# Minibinder interface with a bacterial Aha1-like domain

The starting design is a 93-residue minibinder modelled against a bacterial Activator of Hsp90 ATPase homologue 1/2-like C-terminal domain-containing protein. All structures and binding effects here, however plausible, are computed rather than measured.

Target sequence: MDISKTYDLPFAASVVFAAWVSPRSVISPATRIEVDPRPGGKMRVFVDHPGGTDSTNGNFLEFVTNERLRYTWEWNNDGEETEITVDFGKTDIGTRIILTHIGFQKDTSRDMHDAGWDSYVAGLTELLQSSED

Starting design: EFRFRFFLRVREDESFDDLFDEIRELFRRIGEDDDYEAFADLLRPYAKNIADAFFLLYLFLKRFLERRADEDDVEYYLDFYKEDGFFYLYLEI

The predicted pose of the binder on its target:
């Protein structure tokens, strides 16, 4: 039960990488981000709402600036710990992201995260395009 | 034996007007209709972003149904997926 995706973004790899690990890159549906951008550092996404907060828990297992991230990812401490790997490759027009996401125990979790990645990258693109002006 | 079935199919680029009605009906049927207004207010800024709305609904339902299964010994089947530009929710209780 794995996710494998490739995205081509028209921004430099350093820009895409910095945004990916920035607590200022709050991309919907997230409302807050906490990131300690280093090996072993925490990576947490929060969705605050009137009924409480949904959040991720995870740590960086690999952190190679501008090149590669690998980190754990688990919503609401529910026991489904997954692992994300992101490679940031330079291209003539920007960056190629190669993303894998493994360790899903439930098909619905994998399928929702598959769709969620498309939404996240679209939001990241929009955020970075706004910054160019 | 299934006591309740709910199915939702929504186009990824469609406006949310009918989706809010469907989500309200879902909350009514699962017994959480008092929580619907708060949840709808959460979703309203995402009116043009079906993917985010469905992810939020997925998080809510997963937590709610897992609690029901643990506390009330209720069996359920929940499936969310995207196919051919549509988002799907299927729930059996």
């Amino acid at each position: 039960m794995d996710i494998s995706k490739t995205y081509d973004l028209p921004f430099a790899a350093s820009v895409v990488f910095a945004a990916w690990v920035s607590p200022r890159s709050v991309i919907s549906p997230a409302t807050r981000i906490e990131v300690d951008p280093r090996p072993g550092g925490k990576m947490r996404v929060f969705v605050d709402h009137p009924g409480g907060t949904d959040s991720t828990n995870g740590n960086f297992l690999e952190f190679v600036t501008n090149e590669r991230l690998r980190y754990t990812w688990e919503w609401n401490n529910d026991g489904e710990e997954t692992e994300i790997t992101v490679d940031f490759g330079k291209t003539d027009i920007g960056t190629r992201i190669i993303l894998t996401h493994i360790g899903f125990q439930k098909d619905t979790s994998r399928d929702m995260h598959d769709a969620g990645w498309d939404s996240y990258v679209a939001g990241l693109t929009e955020l970075l395009q706004s910054s160019e002006d | 034996e299934f006591r309740f079935r709910f199915f939702l199919r929504v186009r990824e680029d469609e406006s949310f007007d009918d989706l809010f009605d469907e989500i309200r009906e879902l909350f009514r049927r699962i017994g959480e209709d008092d929580d619907y207004e708060a949840f709808a207010d959460l979703l309203r800024p995402y009116a043009k972003n079906i993917a985010d709305a469905f992810f939020l609904l997925y998080l809510f339902l997963k937590r709610f149904l897992e609690r029901r299964a643990d506390e009330d010994d209720v069996e359920y089947y929940l499936d969310f997926y995207k196919e051919d530009g549509f988002f799907y929710l299927y729930l059996e209780i």

Residues belong to the binder unless labelled as the target's. Helix 3 runs across the site, with Asp52 hydrogen-bonded to target Ser28 and Ser119, Phe55 and Tyr58 against target Met112, and Lys62, Arg63 and Glu66 in salt bridges. Helix 2 meets target His49 and Pro50, and Tyr46, in the following loop, rests on target Ser28 and Pro29. Strands 2 and 3 face the target helix carrying Thr108 to Ala115.

Each mutant is built on and compared with the current lead, initially the starting design. Mutations come in pairs, so their individual effects are inferences.

## p.Lys62Glu + p.Glu66Gln

It would seem that p.Lys62Glu + p.Glu66Gln lowers predicted affinity, so the lead stands. On helix 3, Lys62 forms salt bridges with target Asp78 and Glu80, whereas Glu62 pairs with target Lys106. Gln66 gives up its predecessor's bridge to that lysine and only grazes it. Although Glu66's like-charge approach to target Asp78 disappears, the exchange of ion pairs appears unfavorable, and Phe80 also loses a backbone hydrogen bond to target Thr108.

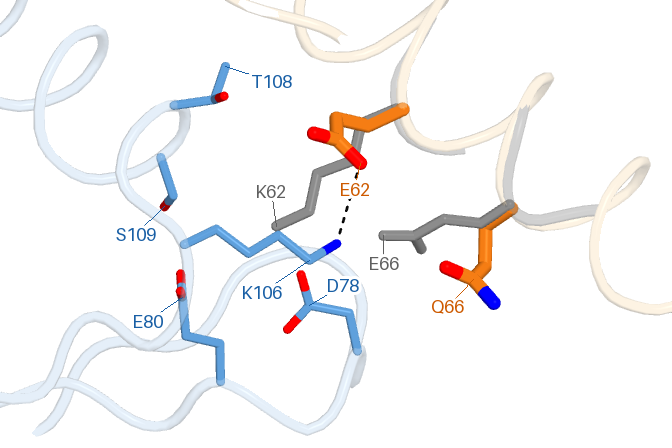
Close-up of p.Lys62Glu + p.Glu66Gln near target Asp78, Glu80 and Lys106, with old side chains gray, new ones orange and target residues blue. Only one of the repeated predictions is pictured each time, with dashes for its possible hydrogen bonds; the text counts only contacts that most of the models share.

## p.Tyr46Gln + p.Leu56Phe

Compared with the current lead, p.Tyr46Gln + p.Leu56Phe is predicted to be far worse and is dropped. The mutant cannot be placed reliably on the target. In the lead, Tyr46 and helix 3's Leu56 both touch target Pro29, and Tyr46 also hydrogen-bonds to its backbone. Glutamine lacks a ring to lay against proline, while phenylalanine may crowd it.

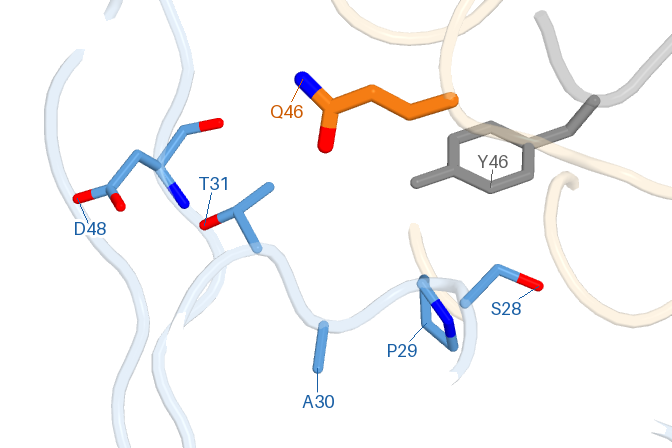
p.Tyr46Gln laid onto the lead's pose, beside target Ser28 and Pro29.

## p.Tyr46Gln + p.Phe55His

Against the target, the p.Tyr46Gln + p.Phe55His variant is expected to perform far worse than the current lead, which stays. Its placement is again uncertain. Phe55 lies against target Trp75, Met112 and His113, a largely nonpolar patch that probably suits histidine less well. The shared loss of Tyr46 casts suspicion on that mutation, though it never appears alone.

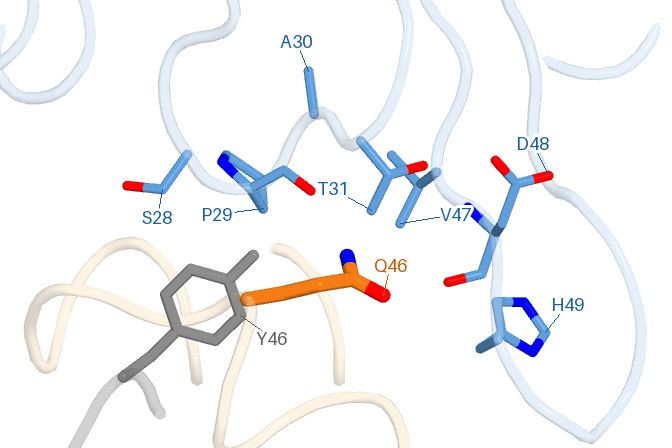
p.Tyr46Gln laid onto the lead's pose, near target Ser28, Pro29 and His49.

## p.Tyr58His + p.Leu59Met

The pair p.Tyr58His + p.Leu59Met appears to reduce predicted affinity and is not kept. Both sit on helix 3. His58 still touches target Met112 but loses the tyrosine's hydrogen bond and packing with target Ser109. Met59 keeps the leucine's contacts with target Asp54 and Trp75 and adds target Val47. That reach may not repay the shorter ring at 58 and the loss of Lys62's bridge to target Glu80.

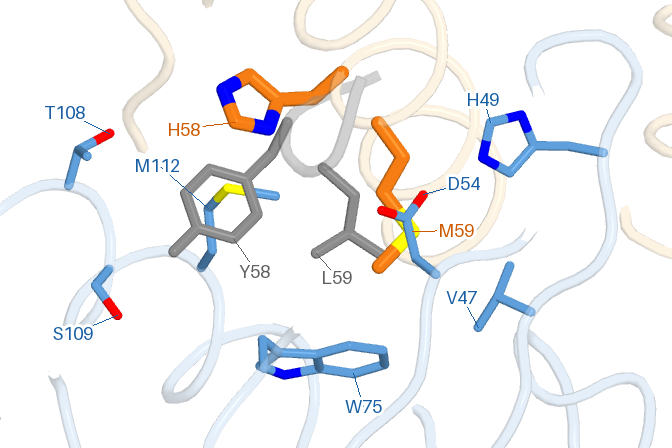
p.Tyr58His + p.Leu59Met with target Val47, Asp54, Trp75, Ser109 and Met112.

## p.Phe16Leu + p.Ala51Gly

For p.Phe16Leu + p.Ala51Gly, the prediction is worse than for the current lead, which is retained. Position 16, in helix 1, makes no lasting target contact with either side chain. Ala51 only brushes target Ser119, and Gly51 loses even that. Direct contacts explain little here. Glycine may loosen helix 3, or the smaller leucine may weaken the binder's own packing.

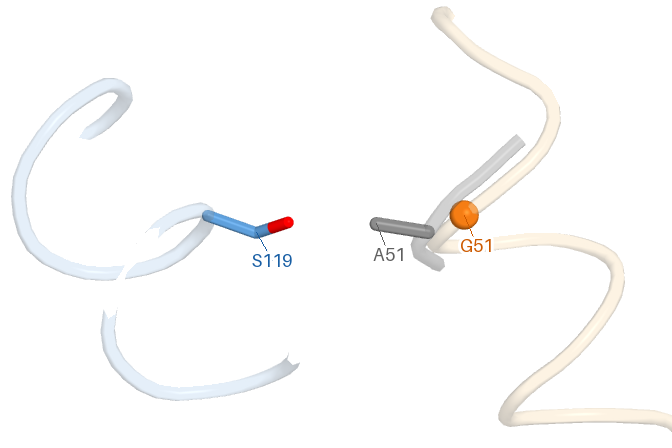
p.Ala51Gly beside target Ser119.

## p.Phe39Leu + p.Asn49Asp

The p.Phe39Leu + p.Asn49Asp variant is predicted to outperform the current lead and replaces it. On helix 2, Phe39 has no steady contact, but Leu39 lies against target Pro50 and Gly51. In the loop before helix 3, Asp49 turns the asparagine's glancing approach to target Ser119 into a hydrogen bond, as suits a carboxylate facing a hydroxyl. Helix 2's contacts also shift: Leu42 takes over target Pro50 from Ala38, and Leu43 meets target His49. Either mutation could supply the gain.

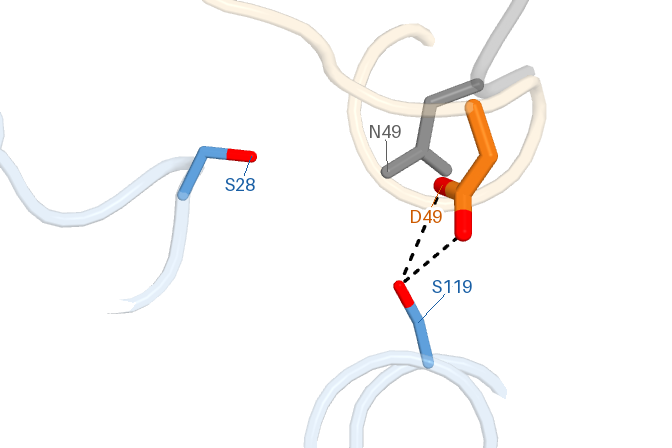
p.Asn49Asp with target Ser28 and Ser119.

## p.Leu43Phe + p.Lys82Ser

It seems that p.Leu43Phe + p.Lys82Ser leaves computed affinity lower, and the lead is unchanged. Phe43, on helix 2, touches target His49 just as leucine does. On strand 2, Ser82 loses the lysine's faint contact with target Ala115 and Asp118. These small differences do not clearly explain the drop, though a long side chain at 82 may help.

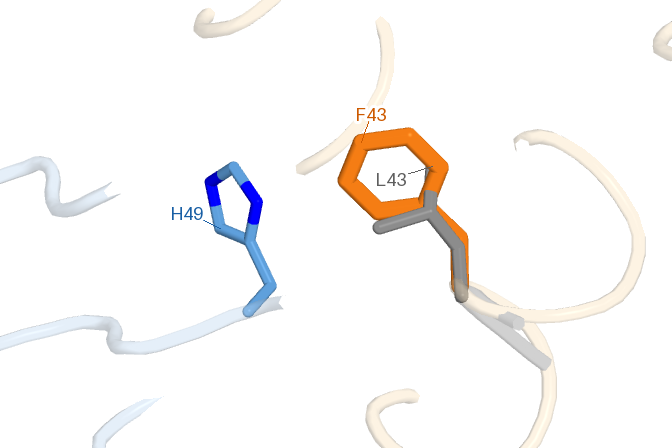
p.Leu43Phe against target His49.

## p.Arg63Lys + p.Lys82Arg

Set beside the current lead, p.Arg63Lys + p.Lys82Arg comes out far worse in prediction and is discarded. Lys63 keeps the salt bridge to target Asp54 but trades the arginine's hydrogen bond to the target Gly51 backbone for one to target Thr53. Arg82 gains bridges to target Asp114 and Asp118, while approaching the like charge of target Lys5. The contacts hardly account for so large a fall. Arginine's broad, hydrogen-bonding guanidinium group may matter at 63.

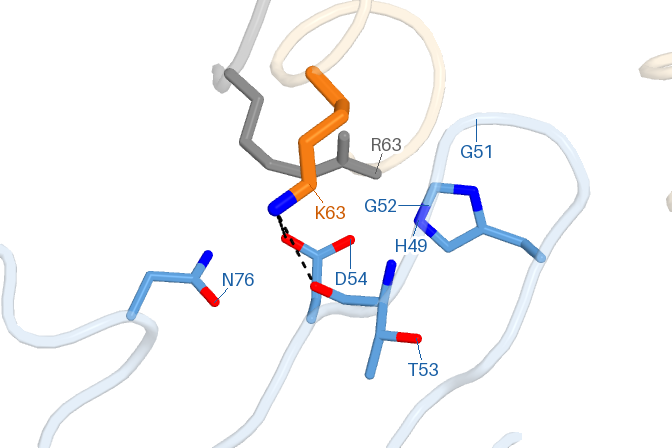
p.Arg63Lys with target His49, Gly51, Thr53 and Asp54.

## p.Phe80Asp + p.Phe87Val

On this target, p.Phe80Asp + p.Phe87Val is expected to fare much worse than the current lead, which remains. No dependable bound arrangement emerges. Phe80, on strand 2, covers target Thr108 and Met112, and Phe87, on strand 3, covers target Ala115. Removing both rings probably strips nonpolar cover from this helix, and Asp80 would bring a negative charge near target Asp111.

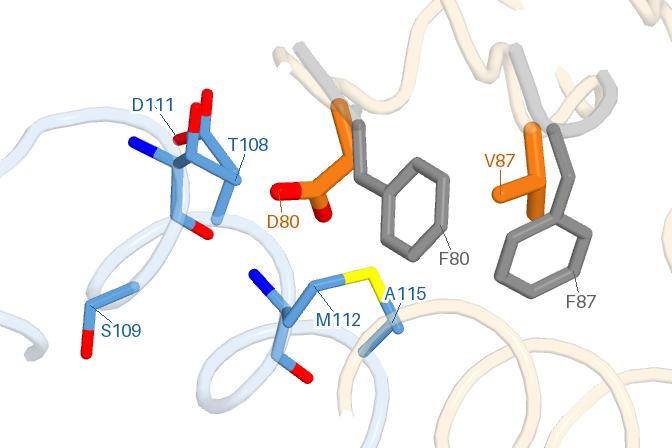
p.Phe80Asp + p.Phe87Val laid onto the lead's pose, facing target Thr108, Asp111, Met112 and Ala115.

## p.Phe55Ile + p.Lys82Arg

It would appear that p.Phe55Ile + p.Lys82Arg raises predicted affinity, and this mutant becomes the current lead. Ile55 keeps target Met112 but gives up target Trp75 and His113, so an aromatic ring seems dispensable there. Arg82 again bridges target Asp114 and Asp118 despite nearby target Lys5. It also lies against target Ala115 and hydrogen-bonds with target Asp111 and the target Asp114 backbone. Its presence in both this mutant and the poor Lys63 one points toward Lys63 as the earlier liability, without proving that Arg82 drives this gain.

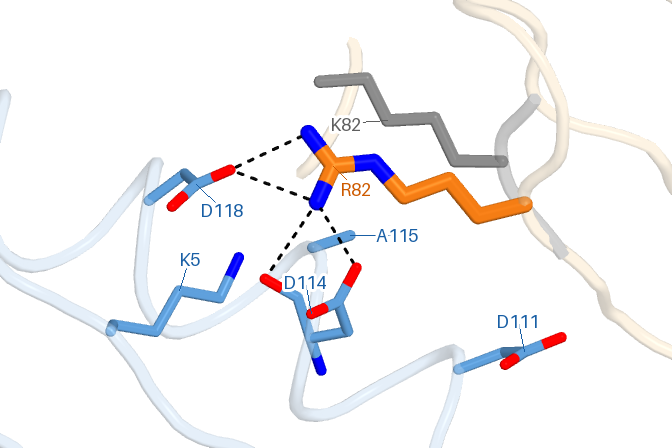
p.Lys82Arg with target Lys5, Asp111, Asp114, Ala115 and Asp118.

## p.Lys48Asn + p.Arg63Tyr

Relative to the current lead, p.Lys48Asn + p.Arg63Tyr is computed to be far worse and is set aside. The model finds no convincing pose. In the lead, loop residue Lys48 stretches along target Ile27, Ser119 and Gly123 and hydrogen-bonds with target Ser28 and Ser119, a span asparagine is probably too short to match. Tyr63 cannot replace the arginine's salt bridge to target Asp54.

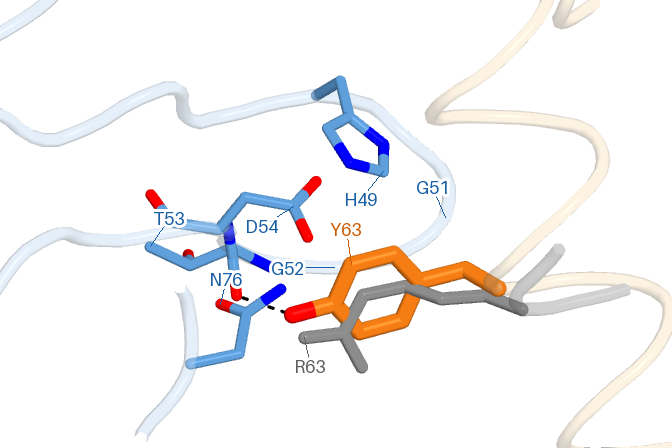
p.Arg63Tyr near target Gly51, Thr53 and Asp54.

## p.Tyr81Arg + p.Arg82Tyr

The p.Tyr81Arg + p.Arg82Tyr variant is predicted to perform on par with the current lead and is not adopted. Along strand 2, Arg81 replaces the tyrosine's packing against target Asp111 with a salt bridge. Tyr82 loses the bridges to target Asp114 and Asp118 but sheds the repulsion from target Lys5. It still lies along the helix and keeps the backbone hydrogen bond to target Asp111. Gains and losses plausibly cancel, suggesting that this acidic face accepts arginine at either position.

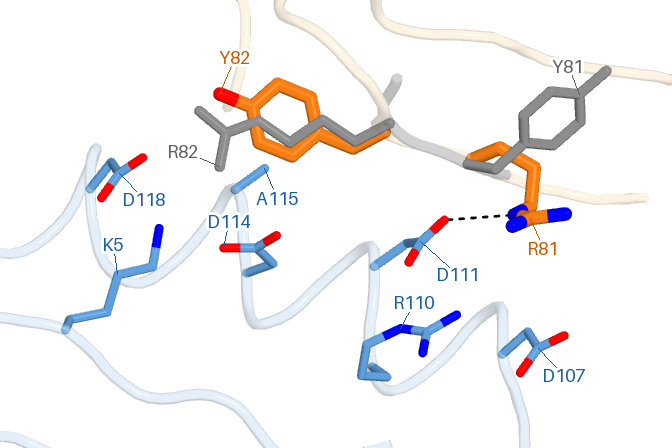
p.Tyr81Arg + p.Arg82Tyr with target Lys5, Asp111, Asp114, Ala115 and Asp118.

## p.Ala47Met + p.Ile55Thr

The combination p.Ala47Met + p.Ile55Thr seems to lower predicted affinity sharply, so the lead holds. How the mutant would sit is unresolved. Ala47, in the loop, just reaches target Ser28, and methionine may not fit there. Thr55 would put a hydroxyl where isoleucine meets target Met112. As with histidine, polarity at 55 accompanies a large loss, although each case includes another mutation.

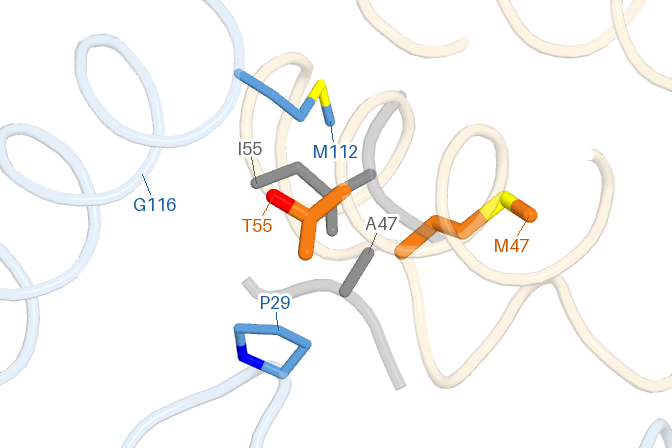
p.Ala47Met + p.Ile55Thr with target Pro29, Met112 and Gly116.

## p.Asp52Phe + p.Leu59Tyr

Next to the current lead, p.Asp52Phe + p.Leu59Tyr is modelled as far worse and goes no further. It yields no trustworthy docking. Asp52 nestles against target Ser28 and Pro29, hydrogen-bonding to target Ser28 and Ser119, while Leu59 touches target Val47 and Asp54. Large rings at these central positions may hold helix 3 off the surface.

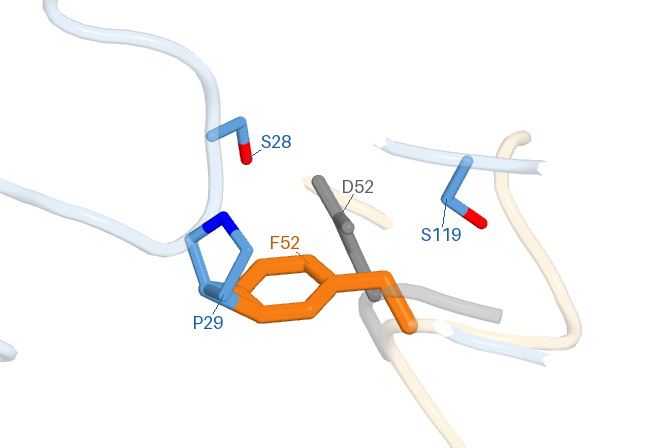
p.Asp52Phe near target Ser28, Pro29 and Ser119.

## p.Ala38Ile + p.Asp52Val

Against the target, p.Ala38Ile + p.Asp52Val is expected to do better than the current lead and takes its place. On helix 2, Ile38 reaches target Pro50, which the alanine no longer steadily touches. Val52 keeps the packing against target Ser28 and Pro29 without the aspartate's hydrogen bonds, perhaps avoiding the cost of burying a charge. Tyr46 gains a hydrogen bond to target Ser28, while Lys48 loses some of its own. If position 52 contributed to the Phe52 mutant's loss, bulk is therefore a likelier cause than missing hydrogen bonds.

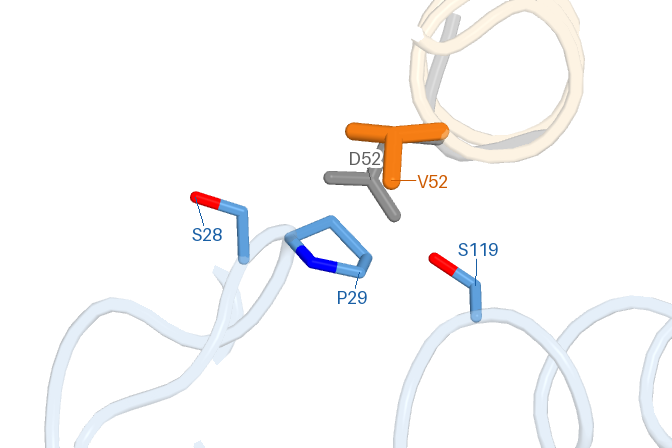
p.Asp52Val with target Ser28, Pro29 and Ser119.

## p.Leu42Tyr + p.Lys62Arg

It would seem that p.Leu42Tyr + p.Lys62Arg leaves predicted affinity about where it was, and the lead is kept. Tyr42 preserves helix 2's packing against target His49 and Pro50 and adds a hydrogen bond to the target Asp48 backbone. Arg62 bridges to target Asp54, whereas Lys62 now has no stable partner. The loss of Tyr46's hydrogen bond to target Ser28 may offset these additions, and exposed polar contacts often gain little in competition with water.

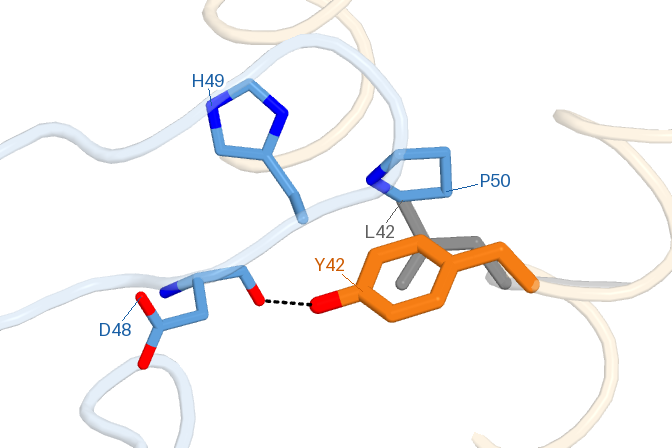
p.Leu42Tyr with target Asp48, His49 and Pro50.

## The resulting design

The best design carries p.Ala38Ile + p.Phe39Leu + p.Asn49Asp + p.Asp52Val + p.Phe55Ile + p.Lys82Arg. It is predicted to bind far better than the starting design, with a confidently modelled interface.

Final sequence: EFRFRFFLRVREDESFDDLFDEIRELFRRIGEDDDYEILADLLRPYAKDIAVAFILLYLFLKRFLERRADEDDVEYYLDFYREDGFFYLYLEI

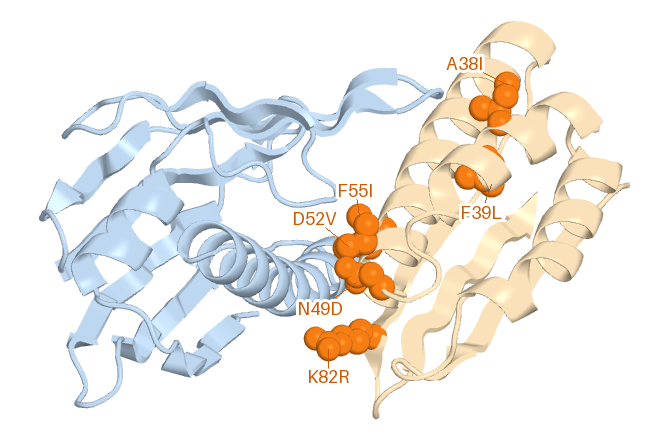
The whole final complex, with the target pale blue, the binder pale orange and side chains that differ from the start as orange spheres.

## What the target wants

The predictions favor compact nonpolar side chains along the middle of helix 3: Val52 and Leu56 at target Pro29, Ile55 at target Met112, and Leu59 at target Val47 and His49. Ile38, Leu42 and Phe60 gather around target Pro50, and position 42 also appears to accept tyrosine. Aromatic residues are favored around this core, with Tyr46 at target Ser28, and Tyr58, Phe80 and Phe87 along the target helix bearing Met112 and Ala115.

The target's acidic patches appear to suit arginine. Arg63 pairs with target Asp54 while hydrogen-bonding to nearby backbone, and Arg82 engages target Asp114 and Asp118, though arginine at 81 with tyrosine at 82 is predicted to do about as well.

With the caveat that every mutation has a partner, the predictions argue against polar residues at 55, large rings at 52, 56 and 59, glycine at 51, glutamate at 62, replacing Arg63, and removing the rings at 46, 80 and 87. Additional salt bridges and hydrogen bonds do not by themselves ensure better predicted binding.